A helical minibinder and its variants against bacterial GMP synthase

The target was a sequence from bacterial GMP synthase (glutamine-hydrolyzing): MKKEYCDLLRRADAIFIEELRKADLYDKVSQAFTVFLPVRSVGVMGDGRKYDWVVSLRAVETIDFMTAHWAHLPYDFLGRVSNRIINEVNGISRVVYDISGKPPATIEWE

The starting design was a 70-residue minibinder: HLSPGERERRIQREIRQARRYTSNFAARFEAAFVEQLKPQGGAAIRALRRLFAEIFEVNMEVFAERVRER

A model of the two together, with the target as the first chain:
């Protein structure tokens, strides 16, 4: 079970990174990663979908040595990444992008 | 251009940040789900905790690989 989830996440991560490189965005973010969420996408009973997992995209830009902000990736890019992950990674049915701000204070920069 | 020492410090900083992020996320999800499962009994709660622990390990394993590849 752990190996299956890792394989799903590796495939999603590879897609995200590949698309970042193709769009010349890879070197413009300081961190970019996918997160496997302990949530299944609830399939509507009538649509025939399985219960599949959800992943979150997270990318940040460093404003200075103490501050990071979620990366303002183009909406078309995020849509493209999401569609590829859902279509190409069997077992993932929903992608979200984390636009949460950094926690206040310097704790993030340990 | 990062020296090997500077690169390793960056990697460790990124891993710590990811660990904090995923631990907080998992803890909040677990707490909310445990409350919903109390009527189902302890076996259901234990199964949920095993799942969340496994998900945390999955995230950290893949993240550490990715950070070191960059």
């Amino acid at each position: 079970m752990k190996k299956e989830y890792c394989d799903l996440l590796r495939r999603a991560d590879a897609i995200f990174i590949e698309e970042l490189r193709k769009a010349d965005l890879y070197d413009k973010v300081s961190q970019a990663f996918t997160v496997f969420l302990p949530v299944r996408s609830v399939g509507v009973m009538g649509d025939g979908r399985k219960y599949d997992w959800v992943v979150s995209l997270r990318a940040v830009e460093t404003i200075d040595f103490m501050t990071a902000h979620w990366a303002h990736l183009p909406y078309d890019f995020l849509g493209r990444v999401s569609n590829r992950i859902i279509n190409e990674v069997n077992g993932i049915s929903r992608v979200v992008y984390d636009i949460s701000g950094k926690p206040p204070a310097t704790i993030e920069w340990e | 251009h990062l020296s090997p020492g500077e690169r390793e410090r960056r990697i460790q900083r990124e891993i710590r940040q990811a660990r904090r992020y995923t631990s907080n996320f998992a803890a909040r999800f677990e707490a909310a789900f445990v409350e919903q499962l109390k009527p189902q009994g302890g076996a259901a709660i234990r199964a949920l905790r095993r799942l969340f622990a496994e998900i945390f390990e999955v995230n950290m394993e893949v993240f550490a690989e990715r950070v070191r590849e960059r």

All structures, and all verdicts on whether a mutation strengthened, weakened or maintained binding, came from computation rather than measurement.

The binder had two helices, and the second made most of the contacts. Its Ile55, Val58 and Val62 lay along the target helix bearing Tyr5, Cys6 and Leu9, while its Asn59 hydrogen-bonded to the backbone of target Phe36. Binder glutamates paired with target Lys2 and Arg10, and binder Arg66 with target Asp13. From the first helix, Tyr21 hydrogen-bonded to target Asp98, and Phe25 and Phe29 rested on the target stretch from Leu37 to Val39. Each candidate was compared with the parent sequence, meaning the best design up to that point.

R70Q, at the binder's C-terminus, gave a predicted gain. Arg70 had leaned on target Tyr26 and hydrogen-bonded to it and to the backbone of target Ala32. Gln70 kept only the hydrogen bond to Tyr26, and binder Arg20 switched its salt bridge from target Glu110 to Glu108. These contacts did not explain the gain. R70Q entered the parent sequence.

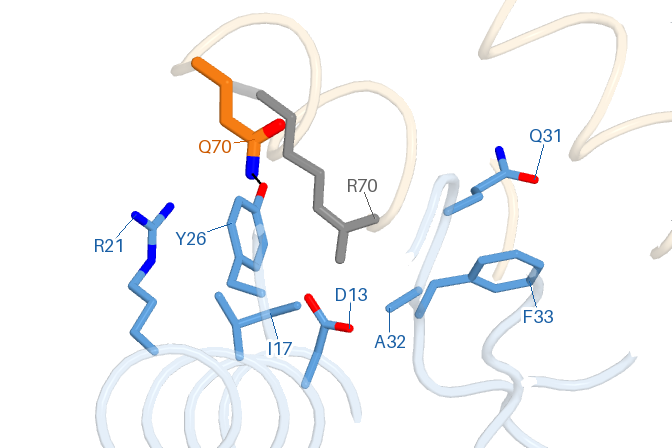
R70Q near target Tyr26 and Ala32, with the old side chain in gray, the new one in orange and target residues in blue. Dashes in these pictures mark polar contacts in a single prediction; the text goes by what most predictions agree on, which may be fewer bonds.

F29M, in the first helix, was computed to be favorable. Both side chains touched target Pro38, but contacts appeared elsewhere: binder Glu14 and Phe63 reached target Gln31, and binder Ala18 met target Phe33. The flexible methionine may have let the binder settle closer to that target strand. The mutation was carried forward.

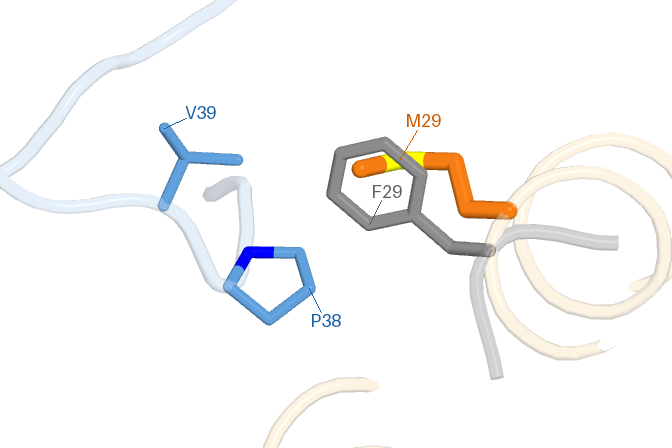
F29M beside target Pro38 and Val39.

The candidate with R13Y was expected to be a weaker binder and was set aside. Neither residue at this first-helix position held a steady contact with the target. The recently gained contacts with target Gln31 and Phe33 disappeared, suggesting an indirect effect on how the binder sat.

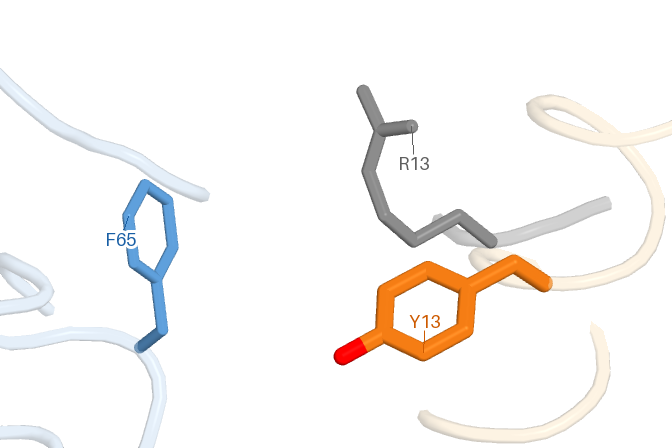
R13Y with target Phe65.

Together, R28V in the first helix and E69R in the second produced a predicted loss. Binder position 28 went from grazing target Pro103 to grazing Trp109, while position 69 had no lasting partner either way. Binder Ala18, Met29 and Phe63 lost contacts as Tyr21, Asn24 and Phe25 gained others. This candidate alone could not separate the two mutations, and neither was kept.

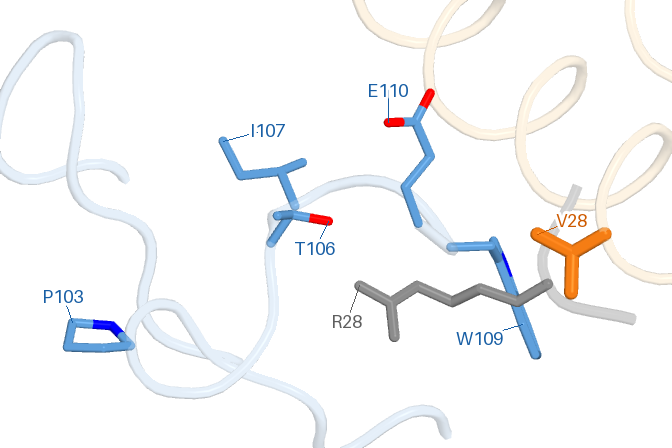
R28V, from the pair with E69R, near target Pro103 and Trp109.

R28V on its own was computed to be unfavorable and was dropped. The faint contact with target Pro103 vanished, and binder Met29 came away from target Pro38. Valine is β-branched and suits a helix less well than arginine, so it may have disturbed its neighbor. It could have accounted for the preceding loss without E69R.

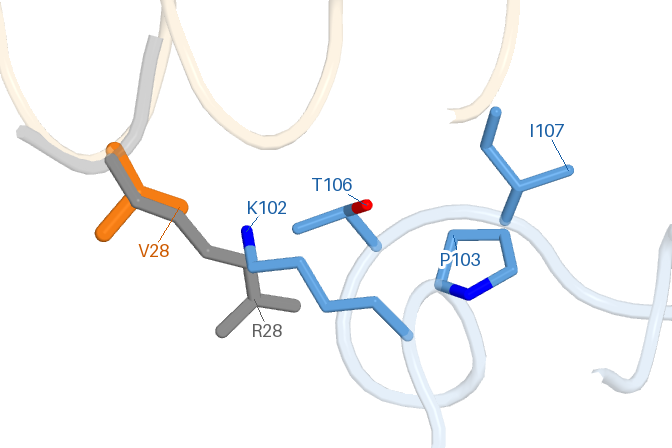
R28V alone, near target Lys102, Pro103 and Ile107.

Combining R28G with I55E brought a large predicted loss, and the parent sequence stood. No reliable bound arrangement emerged. In the second helix, Ile55 had nestled among target Tyr5, Phe36 and Pro38, where a carboxylate would probably be costly to bury. Glycine at 28 could also have loosened the first helix, so the blame could not be assigned.

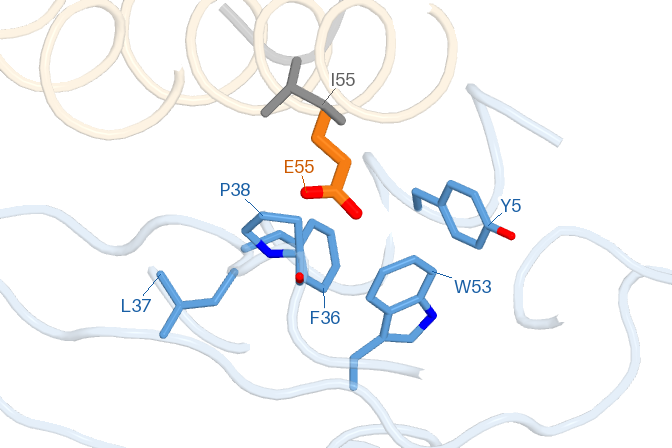
I55E among target Tyr5, Phe36, Pro38 and Trp53.

With R66P, late in the second helix, the design was expected to be a much weaker binder. Arg66 had lain against target Ile17, formed a salt bridge with Asp13 and hydrogen-bonded to the Ala32 backbone. The proline candidate could not be placed on the target with confidence and was discarded. Besides removing that side chain, proline lacks the amide hydrogen a helix needs and probably distorted the backbone.

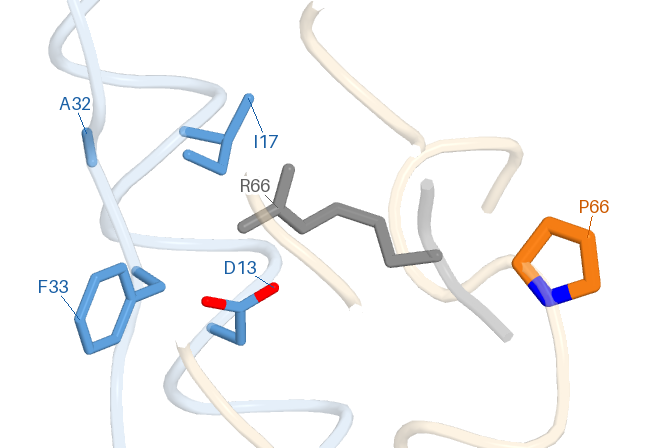
R66P facing target Asp13, Ile17 and Ala32.

E65D, in the second helix, was computed to be about neutral. The shorter aspartate preserved the salt bridge to target Arg10, suggesting that this pairing tolerated a change in reach. The parent sequence retained Glu65.

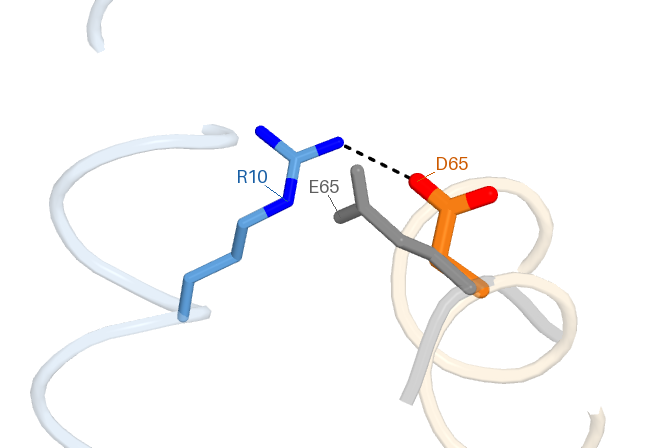
E65D opposite target Arg10.

V62F led to a large predicted loss and was rejected. Binder Val62 had fitted against Cys6, Leu9 and Arg10 on the target helix, whereas the mutant had no dependable docked position. A phenyl ring was probably too bulky for a spot where binder and target helices met closely.

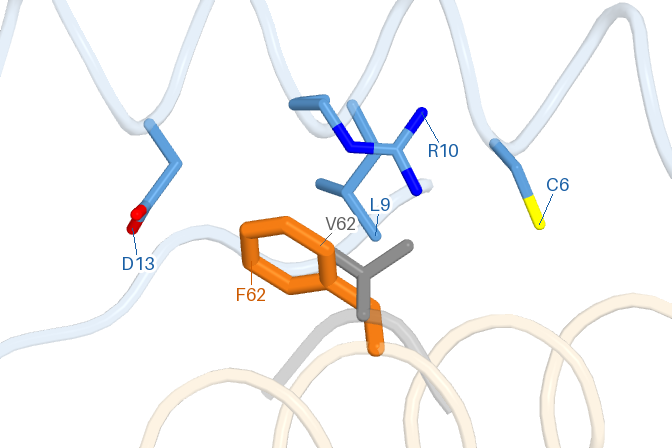
V62F against target Cys6, Leu9 and Arg10.

I55W was computed to be strongly unfavorable. Tryptophan maintained the isoleucine's contacts with target Tyr5, Phe36 and Pro38 and added Trp53, but binder Met29 lost its hold on Pro38. The large indole may have wedged apart the surrounding surfaces even while touching more of the target itself. Ile55 stayed.

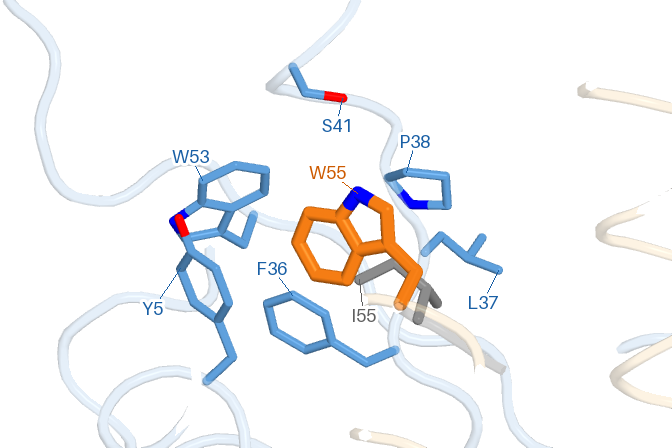
I55W among target Tyr5, Phe36, Pro38 and Trp53.

A predicted loss followed from V58D, in the second helix. Val58 had made nonpolar contact with target Met1, Tyr5 and Cys6. Aspartate remained against the latter two and hydrogen-bonded to Tyr5, but binder Ile55 lost target Phe36 and binder Glu61 lost its salt bridge to target Arg10. The new bond probably did not repay the cost of stripping water from a charge, and the valine was retained.

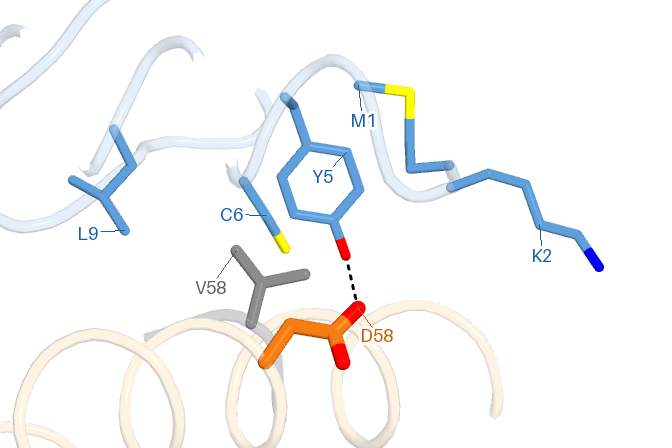
V58D beside target Met1, Tyr5 and Cys6.

The candidate carrying A26F, in the first helix, was expected to be a much stronger binder. Alanine had made no consistent target contact, whereas phenylalanine reached target Pro38. Binder Arg20 also regained its salt bridge to target Glu110, although binder Phe63 left target Gln31. Aromatic rings sit well against proline, and this one plausibly filled unused space. The candidate became the parent sequence.

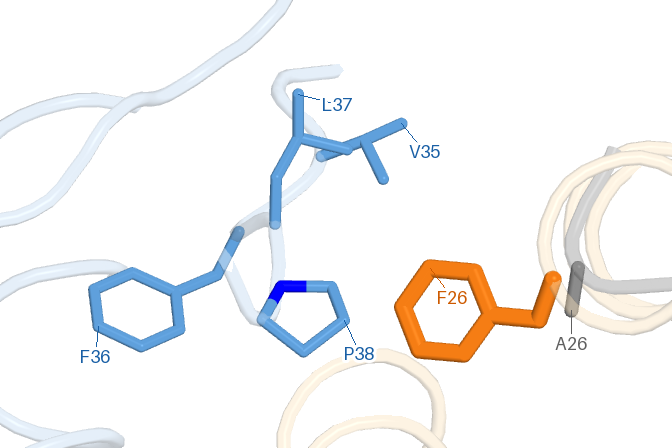
A26F alongside target Val35, Phe36, Leu37 and Pro38.

E57Q left predicted binding essentially unchanged and was not adopted. In the parent sequence, this second-helix glutamate only brushed target Lys2, and glutamine did the same. The charge there appeared to contribute little.

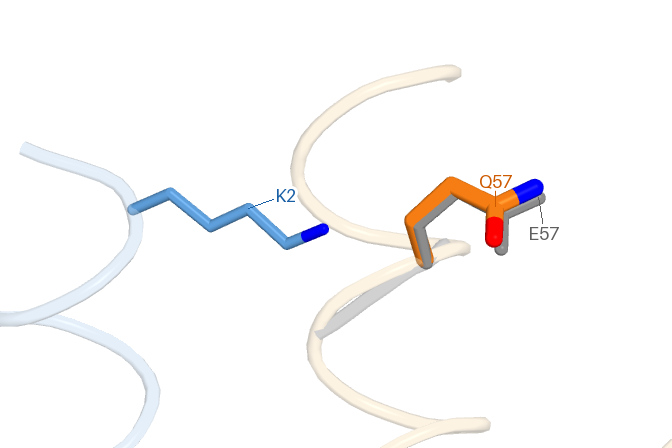
E57Q near target Lys2.

The pair F25P and E57D was computed to be unfavorable. Binder Phe25 had rested on target Leu37, but proline found no stable partner, and binder Leu51 lost contact with target Pro38. Position 57 remained at the fringe of target Lys2. A proline within the first helix seemed the likelier cause, although neither mutation was tested alone. Both were dropped.

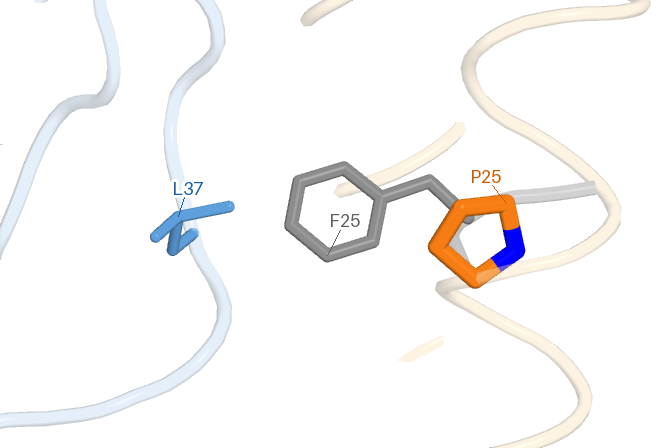
F25P next to target Leu37.

R20Q with R66T gave neither a predicted gain nor a loss, and the parent sequence was unchanged. Binder Arg20 gave up salt bridges to target Glu108 and Glu110, leaving Gln20 skimming Trp109. Thr66 preserved only a faint touch on target Asp13, while binder Glu57 gained a salt bridge to target Lys2. The arginine contacts thus looked replaceable, which pointed to backbone distortion as the main trouble with R66P.

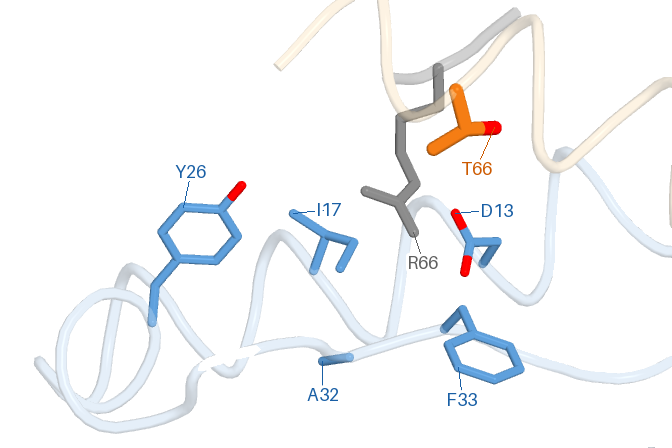
R66T facing target Asp13, Ile17 and Ala32.

F25L and F33R, both in the first helix, yielded a predicted gain. Binder Leu25 only lightly touched target Val35 and Leu37, where phenylalanine had sat against Leu37. At binder position 33, a nonpolar contact with target Val39 gave way to an arginine hydrogen bond to the backbone of target Pro38. That bond may have helped, but the two contributions were not separated. Both mutations joined the parent sequence.

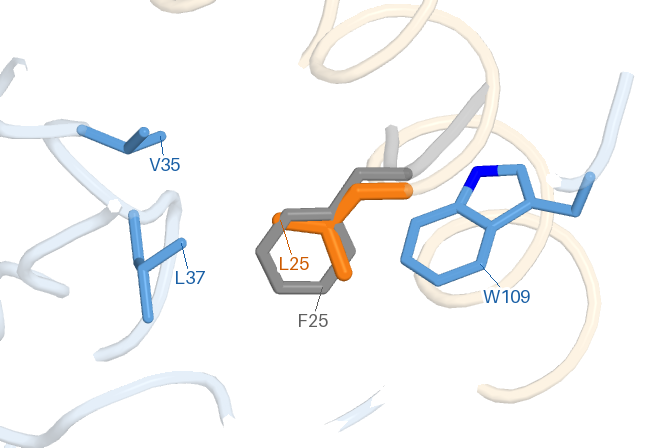
F25L near target Val35, Leu37 and Trp109.

Y21N with V62I was computed to be strongly unfavorable, and neither was kept. Binder Tyr21 had lain against target Phe33, Arg58 and Asp98, hydrogen-bonding to Asp98. The binder now shifted, placing Asn21 by target Thr106, Glu108 and Glu110, with a hydrogen bond to Glu108. Binder Ile62 held target Leu9 and Arg10 but lost Cys6, and hydrogen bonds to target Gln31 and Lys2 disappeared. Removal of the ring, extra bulk at 62, or both could have displaced the binder.

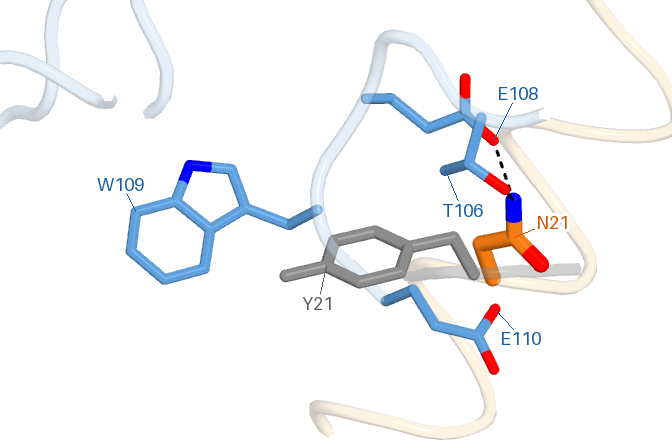
Y21N near target Thr106, Glu108 and Glu110, with the old binder laid onto the new pose.

The best design combined F25L, A26F, F29M, F33R and R70Q. Its interface was modelled with confidence, and it was expected to be a much stronger binder than the start. Its sequence was: HLSPGERERRIQREIRQARRYTSNLFARMEAARVEQLKPQGGAAIRALRRLFAEIFEVNMEVFAERVREQ

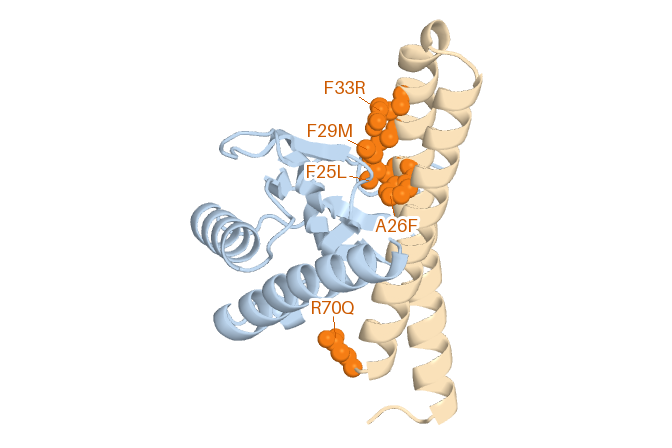
The whole final complex, with the target in pale blue, the binder in pale orange and side chains that differ from the start as orange spheres.

Against this target, the predictions favored compact nonpolar side chains on the binder's second helix: Ile55, Val58 and Val62, facing target Tyr5, Cys6, Leu9 and Phe36. They also favored covering target Pro38 from the first helix, above all with an aromatic ring at 26, supported by methionine at 29 and the pairing of Leu25 with Arg33. Glutamine was preferred to arginine at binder position 70. The best model retained hydrogen bonds from binder Tyr21 to target Asp98 and from binder Asn59 to the target Phe36 backbone, though neither was tested in isolation.

Binder positions 57 and 65, and 20 and 66 as a pair, accepted other polar residues with little predicted change. The predictions disfavored candidates with large aromatics at 55 or 62, acidic residues at 55 or 58, or poor helix formers at 25, 28 or 66, as well as tyrosine at 13 and the combination of Asn21 with Ile62. Added bulk was favored where it appeared to fill open space beside target Pro38, and disfavored where the surfaces already fitted closely.